A protein surface that sets a row of acidic side chains beside a patch of aromatic and aliphatic ones poses two chemical problems at once. Carboxylates are costly to strip of water, whereas nonpolar groups readily give it up, and a binder has to accommodate both within one small footprint. The site considered here, formed by helices and neighbouring loops, belongs to a phosphoenolpyruvate-dependent sugar phosphotransferase system EIIA 2 protein from Trichococcus. Nothing was measured: every structure and every effect on binding was predicted by a model.

The target sequence was: MLRRTRDLNKLQAAIDNSENSCRSGAIQLFNPDHFYYINEPMTKEDLLQRMVGNLVNDHYAPDTFLASIMEREKLGQTNLNNMLAIPHPMSLMALESVIPVAVIPEGIDWGDGHSVKFVFLLSITKQDYENTDYFYDLLLELMDQTEKQEQILNNPSFNHFMAVIENLTVVS

The starting binder, a nanobody of 116 residues, was: QLQLVESGGGLVQAGGSMRLSCAASGTLKLREMGWHRQAPGKQRELVAKIRKTKTIYDDSVKGRFTISRDNTKNTVYLQMNSLKVEDTAVYYCAAIASGYDLKQYWGQGTQVTVSS

A model of the two together, with the target as the first chain:
């Protein structure tokens, strides 16, 4: 059963700040209604079906989106390491850009002996694809910063996720 | 397709210096380049990596090694100073290319041997 997690006032504040900083553009792609805390056993297929089903129901993606993602999974695993995965469709077919996030503290099997604890589903329109470099920079930073990974895993709420992510891209 | 070609390895006395180079061939834009090393009987470990303006160093090499990148040639360098016998390893170039997959590519490795 999907439930929305939200703090619309906080999300709007993050959006307003990104108009003054190119580095925060990737933060606009996260949505509390597409944030999942998974604290139960689940398969990769069931997780993707839930995340994509919500996207289709909210009109962010077409009915054929899940089939395209599963076709892409057959070509090779989409885990980046043993912590993060980035499932995506065969083509840029999203209707509106959003990146659903699943946080799975117990881990989820991603195939071929790999498991992950963070899933970022790439639901990006063709129009927005050229402006996704900041999101990929954020993923690389998260992969490198084990302490930040553990902070999210220990308190997996959308607001805490956003707070950690916003500090992740700030150079100290 | 992306291929990474290392050069510059060899034998050096402790306290000496050595510079490794790694050139990436292909048309892919690179998000990150770096160096890992593997000593006999040990797991491969990060030495240094570089993206845009950020560098990351393993604590064991900070102050002695410097990574740099020429983005116009897709080439990464590792200047290794004050070398120690424990720096002896096969050094592997690594890169992450542009695209959906963030795939990491590896070179074939170059041996660095530091003699006492």
């Amino acid at each position: 059963m999907l439930r929305r997690t939200r703090d619309l006032n906080k999300l709007q504040a993050a959006i307003d700040n990104s108009e003054n900083s190119c580095r925060s553009g990737a933060i606009q792609l996260f949505n509390p209604d597409h944030f999942y805390y998974i604290n139960e056993p689940m398969t990769k297929e069931d997780l993707l079906q839930r995340m994509v089903g919500n996207l289709v129901n909210d009109h962010y993606a077409p009915d054929t989106f899940l089939a395209s993602i599963m076709e892409r999974e057959k070509l090779g695993q989409t885990n980046l390491n043993n912590m993060l995965a980035i499932p995506h469709p065969m083509s840029l077919m999203a209707l509106e850009s959003v990146i659903p996030v699943a946080v799975i503290p117990e881990g989820i099997d991603w195939g071929d002996g790999h498991s992950v604890k963070f899933v970022f589903l790439l639901s990006i329109t063709k129009q927005d694809y050229e402006n996704t470099d900041y999101f990929y920079d954020l993923l690389l930073e998260l992969m490198d910063q084990t302490e930040k990974q553990e902070q999210i895993l220990n308190n997996p709420s959308f607001n805490h996720f956003m707070a950690v992510i916003e500090n992740l891209t700030v150079v100290s | 397709q992306l291929q990474l070609v290392e050069s510059g390895g060899g034998l050096v006395q402790a306290g000496g210096s050595m510079r490794l180079s790694c050139a990436a061939s292909g048309t892919l834009k690179l998000r990150e380049m770096g160096w890992h090393r593997q000593a006999p009987g040990k797991q491969r470990e990060l030495v240094a990596k570089i993206r845009k303006t950020k560098t990351i160093y393993d604590d064991s090499v900070k102050g002695r090694f410097t990574i740099s990148r020429d983005n116009t040639k897709n080439t990464v360098y590792l200047q290794m100073n004050s070398l120690k016998v424990e720096d002896t390893a096969v050094y592997y170039c690594a890169a992450i290319a542009s695209g959906y997959d963030l795939k990491q590519y590896w070179g074939q490795g170059t041996q660095v041997t530091v003699s006492s």

Residues are numbered sequentially along each chain, not by an antibody scheme, and all mutations were in the binder. At the start, the binder's first two recognition loops, CDR1 and CDR2, faced the target's acidic helix, which carries Asp133, Asp137, Glu141 and Asp144. The third loop, CDR3, lay against target leucines, tyrosines and His88.

Trial 1 put aspartate in place of Gly99, methionine in place of Tyr100 and lysine in place of Leu102. Introduced together into CDR3, these mutations were predicted to impair binding. Leu102 had rested against the target's Leu80, Tyr136 and Leu139, whereas lysine found no lasting partner. Methionine kept most of the tyrosine's contacts but lost target Leu92, and Asp99 only grazed target Tyr129. Offering a charge to a nonpolar patch was a plausible cause, although the three effects could not be separated. The starting design was kept.

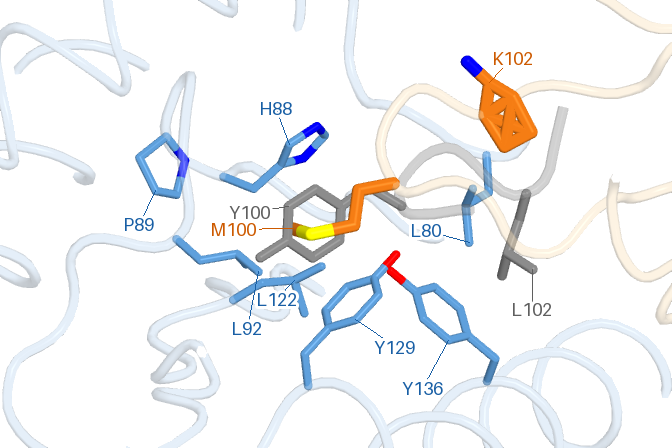
Methionine in place of Tyr100 and lysine in place of Leu102, with old side chains gray, new ones orange, and target residues including Leu80, His88 and Tyr136 blue. The close-ups each come from a single predicted structure, whose polar contacts are dashed; the text counts only contacts that most of the models share.

In trial 2 the binder received tyrosine in place of both Lys54 and Ile56, and valine in place of Gly99. Its predicted grip on the target loosened. In CDR2, Lys54 had formed a salt bridge, a close pairing of opposite charges, with target Glu141, and Ile56 had leaned on target Asp144. Neither tyrosine preserved those interactions, while Val99 remained as peripheral as the glycine. A new bridge from binder Arg31 to target Asp137 apparently did not compensate, and the variant was dropped.

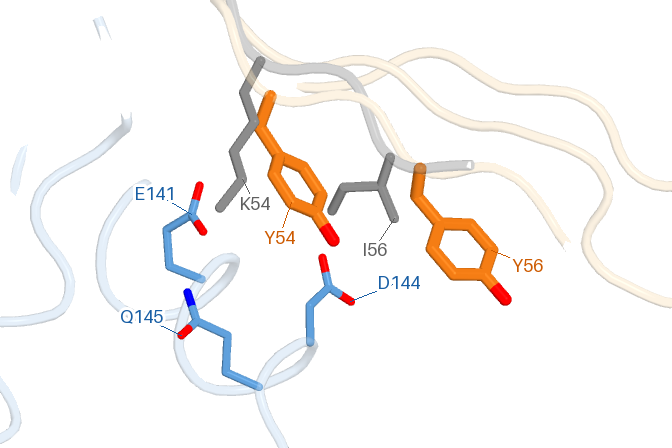
Tyrosines in place of Lys54 and Ile56, with target Glu141, Asp144 and Gln145.

Trial 3 tested asparagine in place of Lys54 and glutamate in place of Asp101. Relative to the best design so far, the pair made a better predicted binder. Asp101 in CDR3 had only skimmed the surface, but glutamate, longer by one methylene, formed a salt bridge with target Arg72 and lay against target His88. Asn54 exchanged the bridge to target Glu141 for a hydrogen bond. The extra reach at position 101 seemed the likelier source of the gain, and both mutations were carried forward.

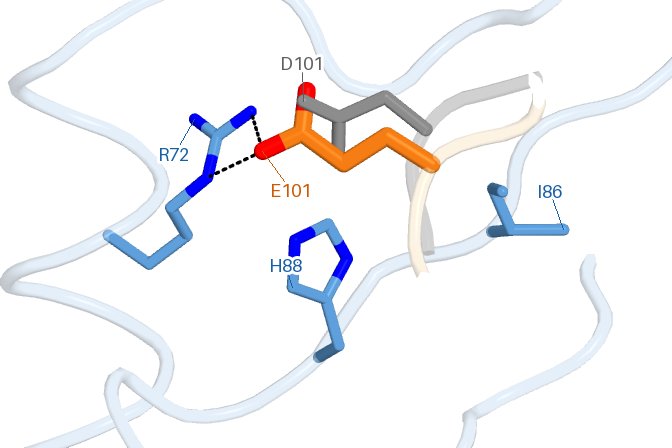
Glutamate in place of Asp101, with target Arg72, Ile86 and His88.

Trial 4 introduced serine in place of Arg51 and leucine in place of both Tyr100 and Glu101. Together they severely impaired predicted binding and were discarded. The model could no longer place the binder reliably, so only the old contacts could be interpreted. Arg51 in CDR2 had bridged target Glu141 and Asp144, Glu101 had paired with target Arg72, and Tyr100 had nestled among target His88, Leu92, Leu122 and Tyr129. The mutations probably weakened both halves of the interface at once.

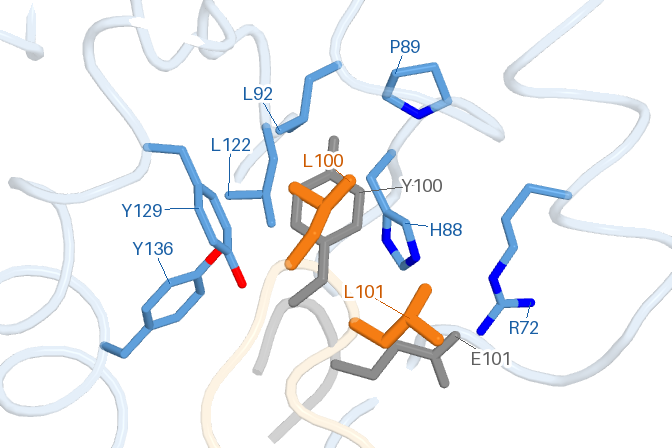
Leucines in place of Tyr100 and Glu101, with target Arg72, His88, Leu92 and Tyr129.

Trial 5 altered the binder with phenylalanine in place of Arg31 and glycine in place of both Lys52 and Thr53. Its computed hold became far weaker, with no dependable bound arrangement, and the variant was set aside. Arg31 in CDR1 had paired with target Asp133 while lying along target Tyr136 and Leu140. Phenylalanine could offer nonpolar surface but no charge. Glycine also removed the side chain of Thr53, which had hydrogen-bonded to target Glu141, and two adjacent glycines may have made CDR2 too flexible.

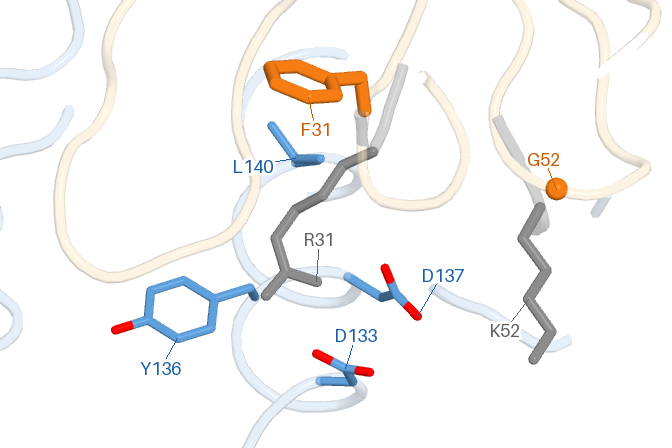
Phenylalanine in place of Arg31 and glycine in place of Lys52, overlaid on the earlier design's pose, with target Asp133, Tyr136, Asp137 and Leu140.

Trial 6 put aspartate in place of both Asn54 and Glu101. Compared with the best design so far, this was a poorer binder in the model, and it was not retained. Asp54 brought a negative charge near target Glu141, where asparagine had made a hydrogen bond. Asp101 again failed to bridge to target Arg72, showing that two side chains of the same charge need not make the same contact. Repulsion and lost reach could each have contributed.

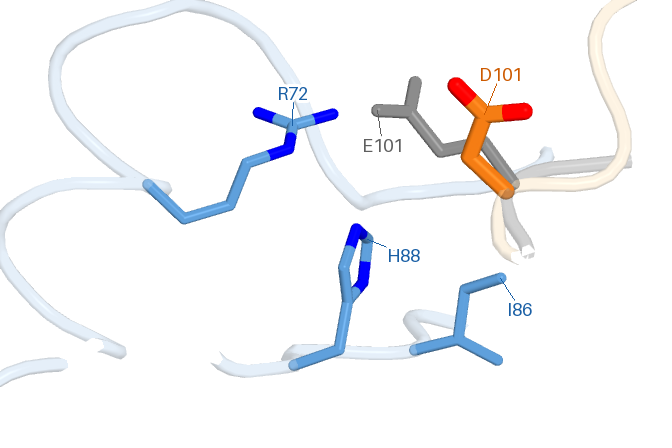
Aspartate in place of Glu101, with target Arg72, Ile86 and His88.

Trial 7 combined isoleucine in place of Arg31 with aspartate in place of Arg51. In this binder, the mutations were predicted to impair binding greatly, and neither was kept. The arginines had formed salt bridges with target Asp133, Glu141 and Asp144, and both had touched target Leu140. The variant's position on the target was uncertain, but removing one positive charge and reversing another would be expected to suit an acidic helix badly.

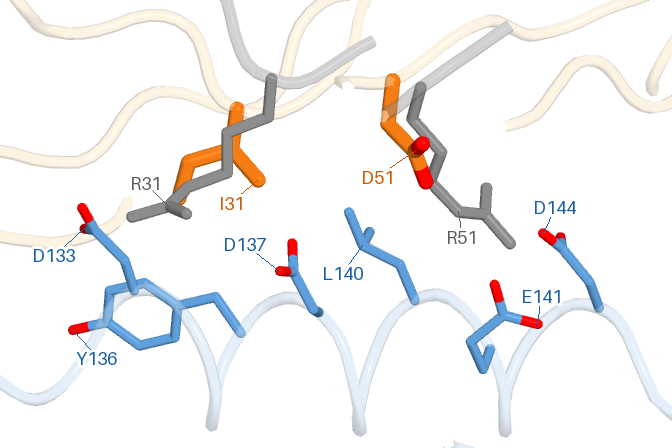
Isoleucine in place of Arg31 and aspartate in place of Arg51, with target Asp133, Leu140, Glu141 and Asp144.

For trial 8 the binder took serine in place of Arg51, tryptophan in place of Ile56 and tyrosine in place of Leu102. Its modelled grip loosened sharply, and the best design so far stood. No trustworthy complex emerged. Serine could not reproduce the arginine's salt bridges, and the larger rings may have fitted poorly where Ile56 had met target Asp144 and Leu102 had met the nonpolar patch. Because other variants lacking Arg51 also fared very badly, this said little about the rings themselves.

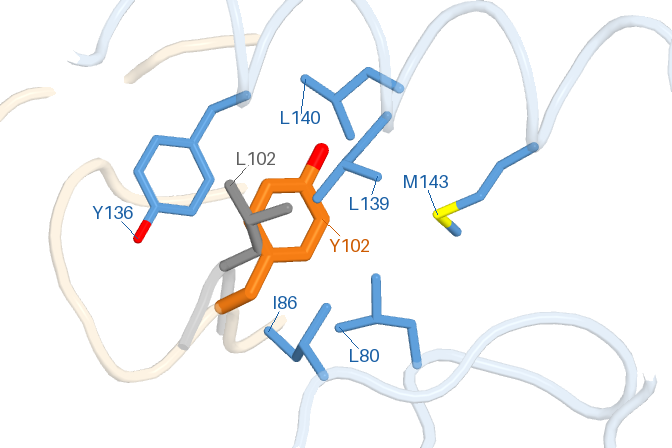
Tyrosine in place of Leu102, superimposed on the earlier design's pose, with target Leu80, Ile86, Tyr136 and Leu139.

Trial 9 used leucine in place of Arg31 and tyrosine in place of Arg51. Against the best design so far, these gave a far poorer predicted binder, which was rejected. Its placement was again unresolved. Unlike trial 7, this one added no negative charge, and both new side chains could in principle have covered target Leu140. The result suggested that nonpolar contact alone could not replace the arginines' pairing with the acidic helix.

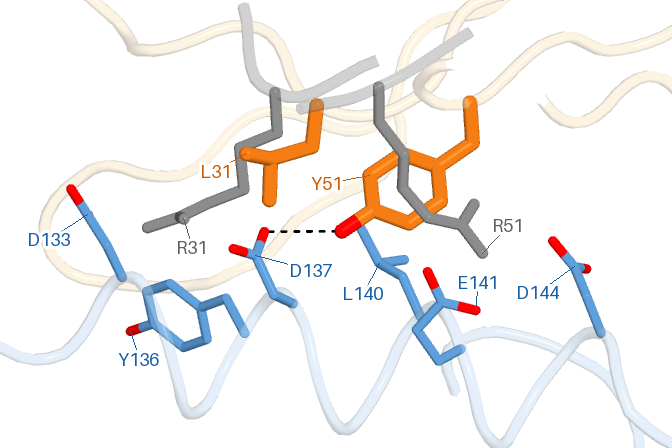
Leucine in place of Arg31 and tyrosine in place of Arg51, with target Asp133, Tyr136, Leu140, Glu141 and Asp144.

Trial 10 brought aspartate in place of Asn54, threonine in place of Ile96 and leucine in place of Gly99. Once introduced, they greatly impaired computed binding and went no further. Asp54 may again have repelled target Glu141, although no reliable structure was available to confirm it. Ile96 had only brushed target Leu140, and Gly99 target Tyr129 and Tyr136, so the old contacts did not explain the size of the loss.

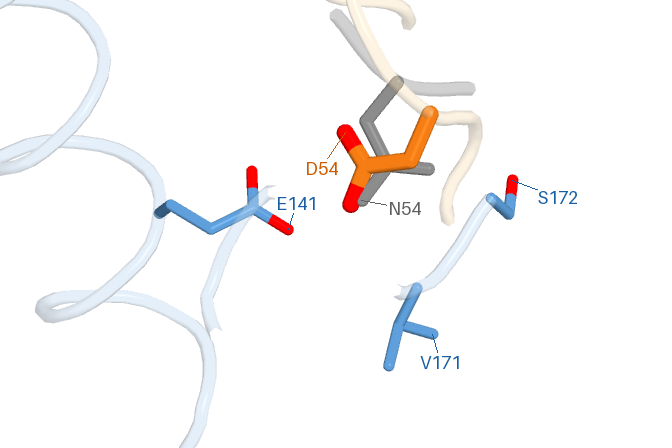
Aspartate in place of Asn54, with target Glu141, Val171 and Ser172.

In trial 11 the binder was given aspartate in place of Lys52 and glutamine in place of Tyr100. Its predicted grip tightened, and both mutations were adopted. The local contacts did not account for this: position 52 had no consistent partner before or after, and glutamine gave up the tyrosine's close packing. Elsewhere, binder Lys29 gained a salt bridge to target Asp133, and binder Ile96 and Ser98 settled against target Leu140 and Tyr136, respectively. Binder Thr53 and Asn54 lost their hydrogen bonds to target Glu141. The nanobody may have shifted into a better overall fit.

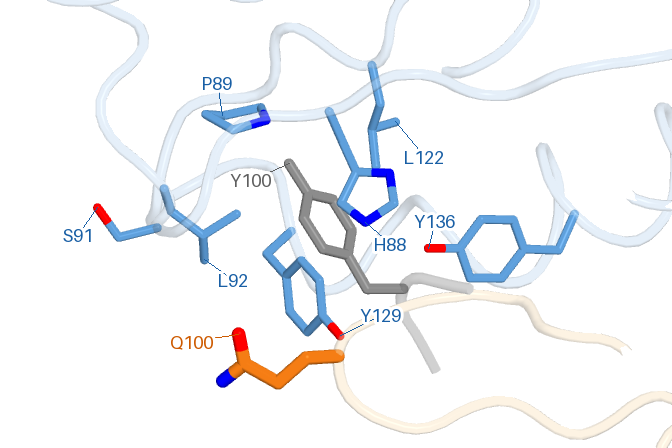
Glutamine in place of Tyr100, with target His88, Leu92, Leu122, Tyr129 and Tyr136.

Trial 12 paired glycine in place of Ser98 with glutamine in place of Leu102. Relative to the best design so far, the variant was predicted to be a much poorer binder, and it was dropped. Glycine lost the serine's contact with target Tyr136. Gln102 still met that ring but no longer reached target Leu80 and Ile86, and the backbone hydrogen bond from binder Gly99 to target Tyr129 disappeared. Although binder Gln100 gained some contacts, CDR3 probably covered the nonpolar patch less well.

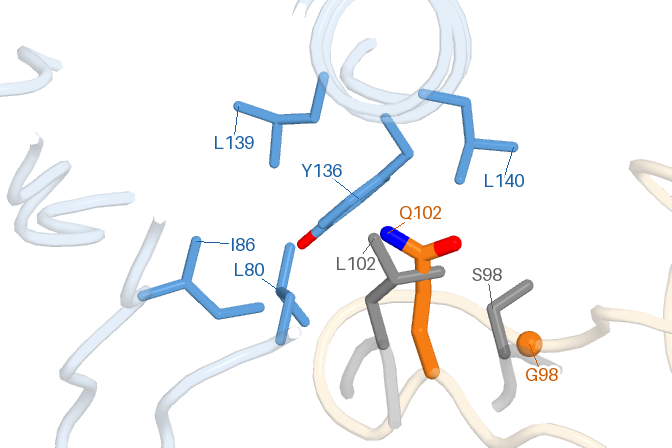
Glutamine in place of Leu102 and glycine in place of Ser98, with target Leu80, Ile86 and Tyr136.

Trial 13 put isoleucine in place of Leu30, lysine in place of Asn54 and tyrosine in place of Gln100. Added to this binder, the mutations improved predicted binding, and all three were carried forward. Two of them restored starting residues. Lys54 bridged target Glu141 and Asp144, where asparagine had made only glancing contact. Tyr100 fitted against target His88, Ser91, Leu92 and Leu122, hydrogen-bonded to the backbone of target Pro89, and used its own backbone to bond to target Tyr136. Either could explain the gain, whereas Ile30 made no persistent contact with the target.

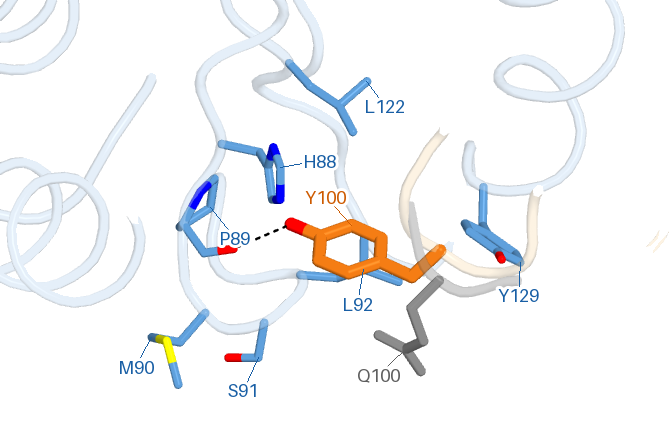
Tyrosine in place of Gln100, with target His88, Pro89, Ser91, Leu92 and Leu122.

Trial 14 changed the binder with tryptophan in place of Arg51 and asparagine in place of Leu102. Its expected hold weakened greatly, and the variant was discarded. The model found no convincing way to seat it. Tryptophan lacked the charge that had engaged target Glu141 and Asp144, and polar asparagine was presumably a poor substitute for leucine against target Leu80, Ile86 and Tyr136.

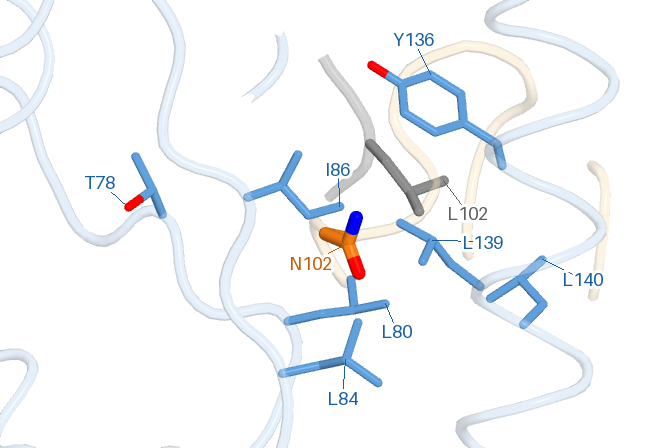
Asparagine in place of Leu102, overlaid on the earlier design's pose, with target Leu80, Ile86, Tyr136 and Leu139.

Trial 15 tested histidine in place of Arg51 and tyrosine in place of Gly99. Beside the best design so far, this was a far poorer predicted binder and was not kept. Histidine, shorter and mostly uncharged at neutral pH, made only faint contact with the acidic helix and formed neither of the arginine's salt bridges. Binder Lys54 also lost its bridge to target Asp144. Tyr99 preserved the backbone hydrogen bond to target Tyr129, which pointed to position 51 as the likelier cause.

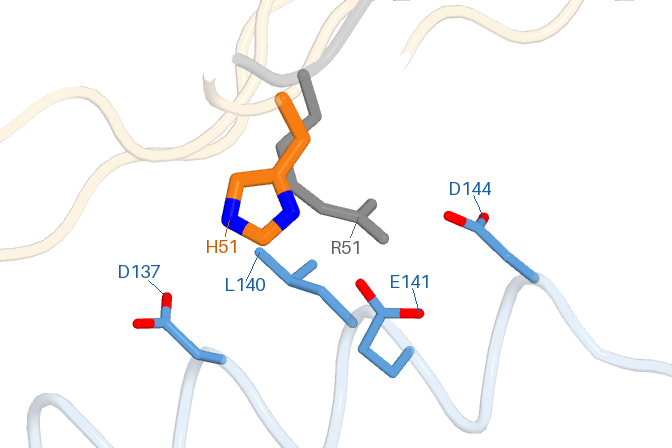
Histidine in place of Arg51, with target Asp137, Leu140, Glu141 and Asp144.

The best design overall came from trial 13: QLQLVESGGGLVQAGGSMRLSCAASGTLKIREMGWHRQAPGKQRELVAKIRDTKTIYDDSVKGRFTISRDNTKNTVYLQMNSLKVEDTAVYYCAAIASGYELKQYWGQGTQVTVSS

It was predicted to bind far better than the starting design, in a confidently modelled complex. Its net changes were isoleucine in place of Leu30, aspartate in place of Lys52 and glutamate in place of Asp101. Only the glutamate made sustained contact with the target, and none of the three was tested alone.

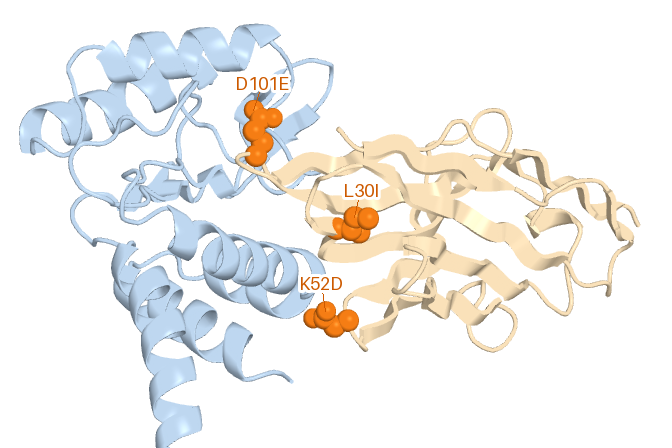
The whole final complex, with the target pale blue, the binder pale orange and the side chains that differ from the start as orange spheres.

Since every trial combined mutations, the preferences at single positions remain inferences. Along the target's acidic helix, the predictions favored long, positively charged binder side chains: Arg31 facing Asp133 and Asp137, and Arg51 and Lys54 facing Glu141 and Asp144, with support from binder Lys29 and Lys49. Every variant that replaced either arginine fared far worse. In CDR3, they favored a nonpolar leucine at 102 against target Leu80, Ile86 and Tyr136, and a glutamate at 101 long enough to reach target Arg72. Tyrosine at 100 fitted closely against the target loop around His88, though one improved design had glutamine there. The predictions argued against neutral or acidic replacements for the two arginines, an acid at 54, polar or charged residues at 102 and, less clearly, large rings at 56 or anything bigger than glycine at 99.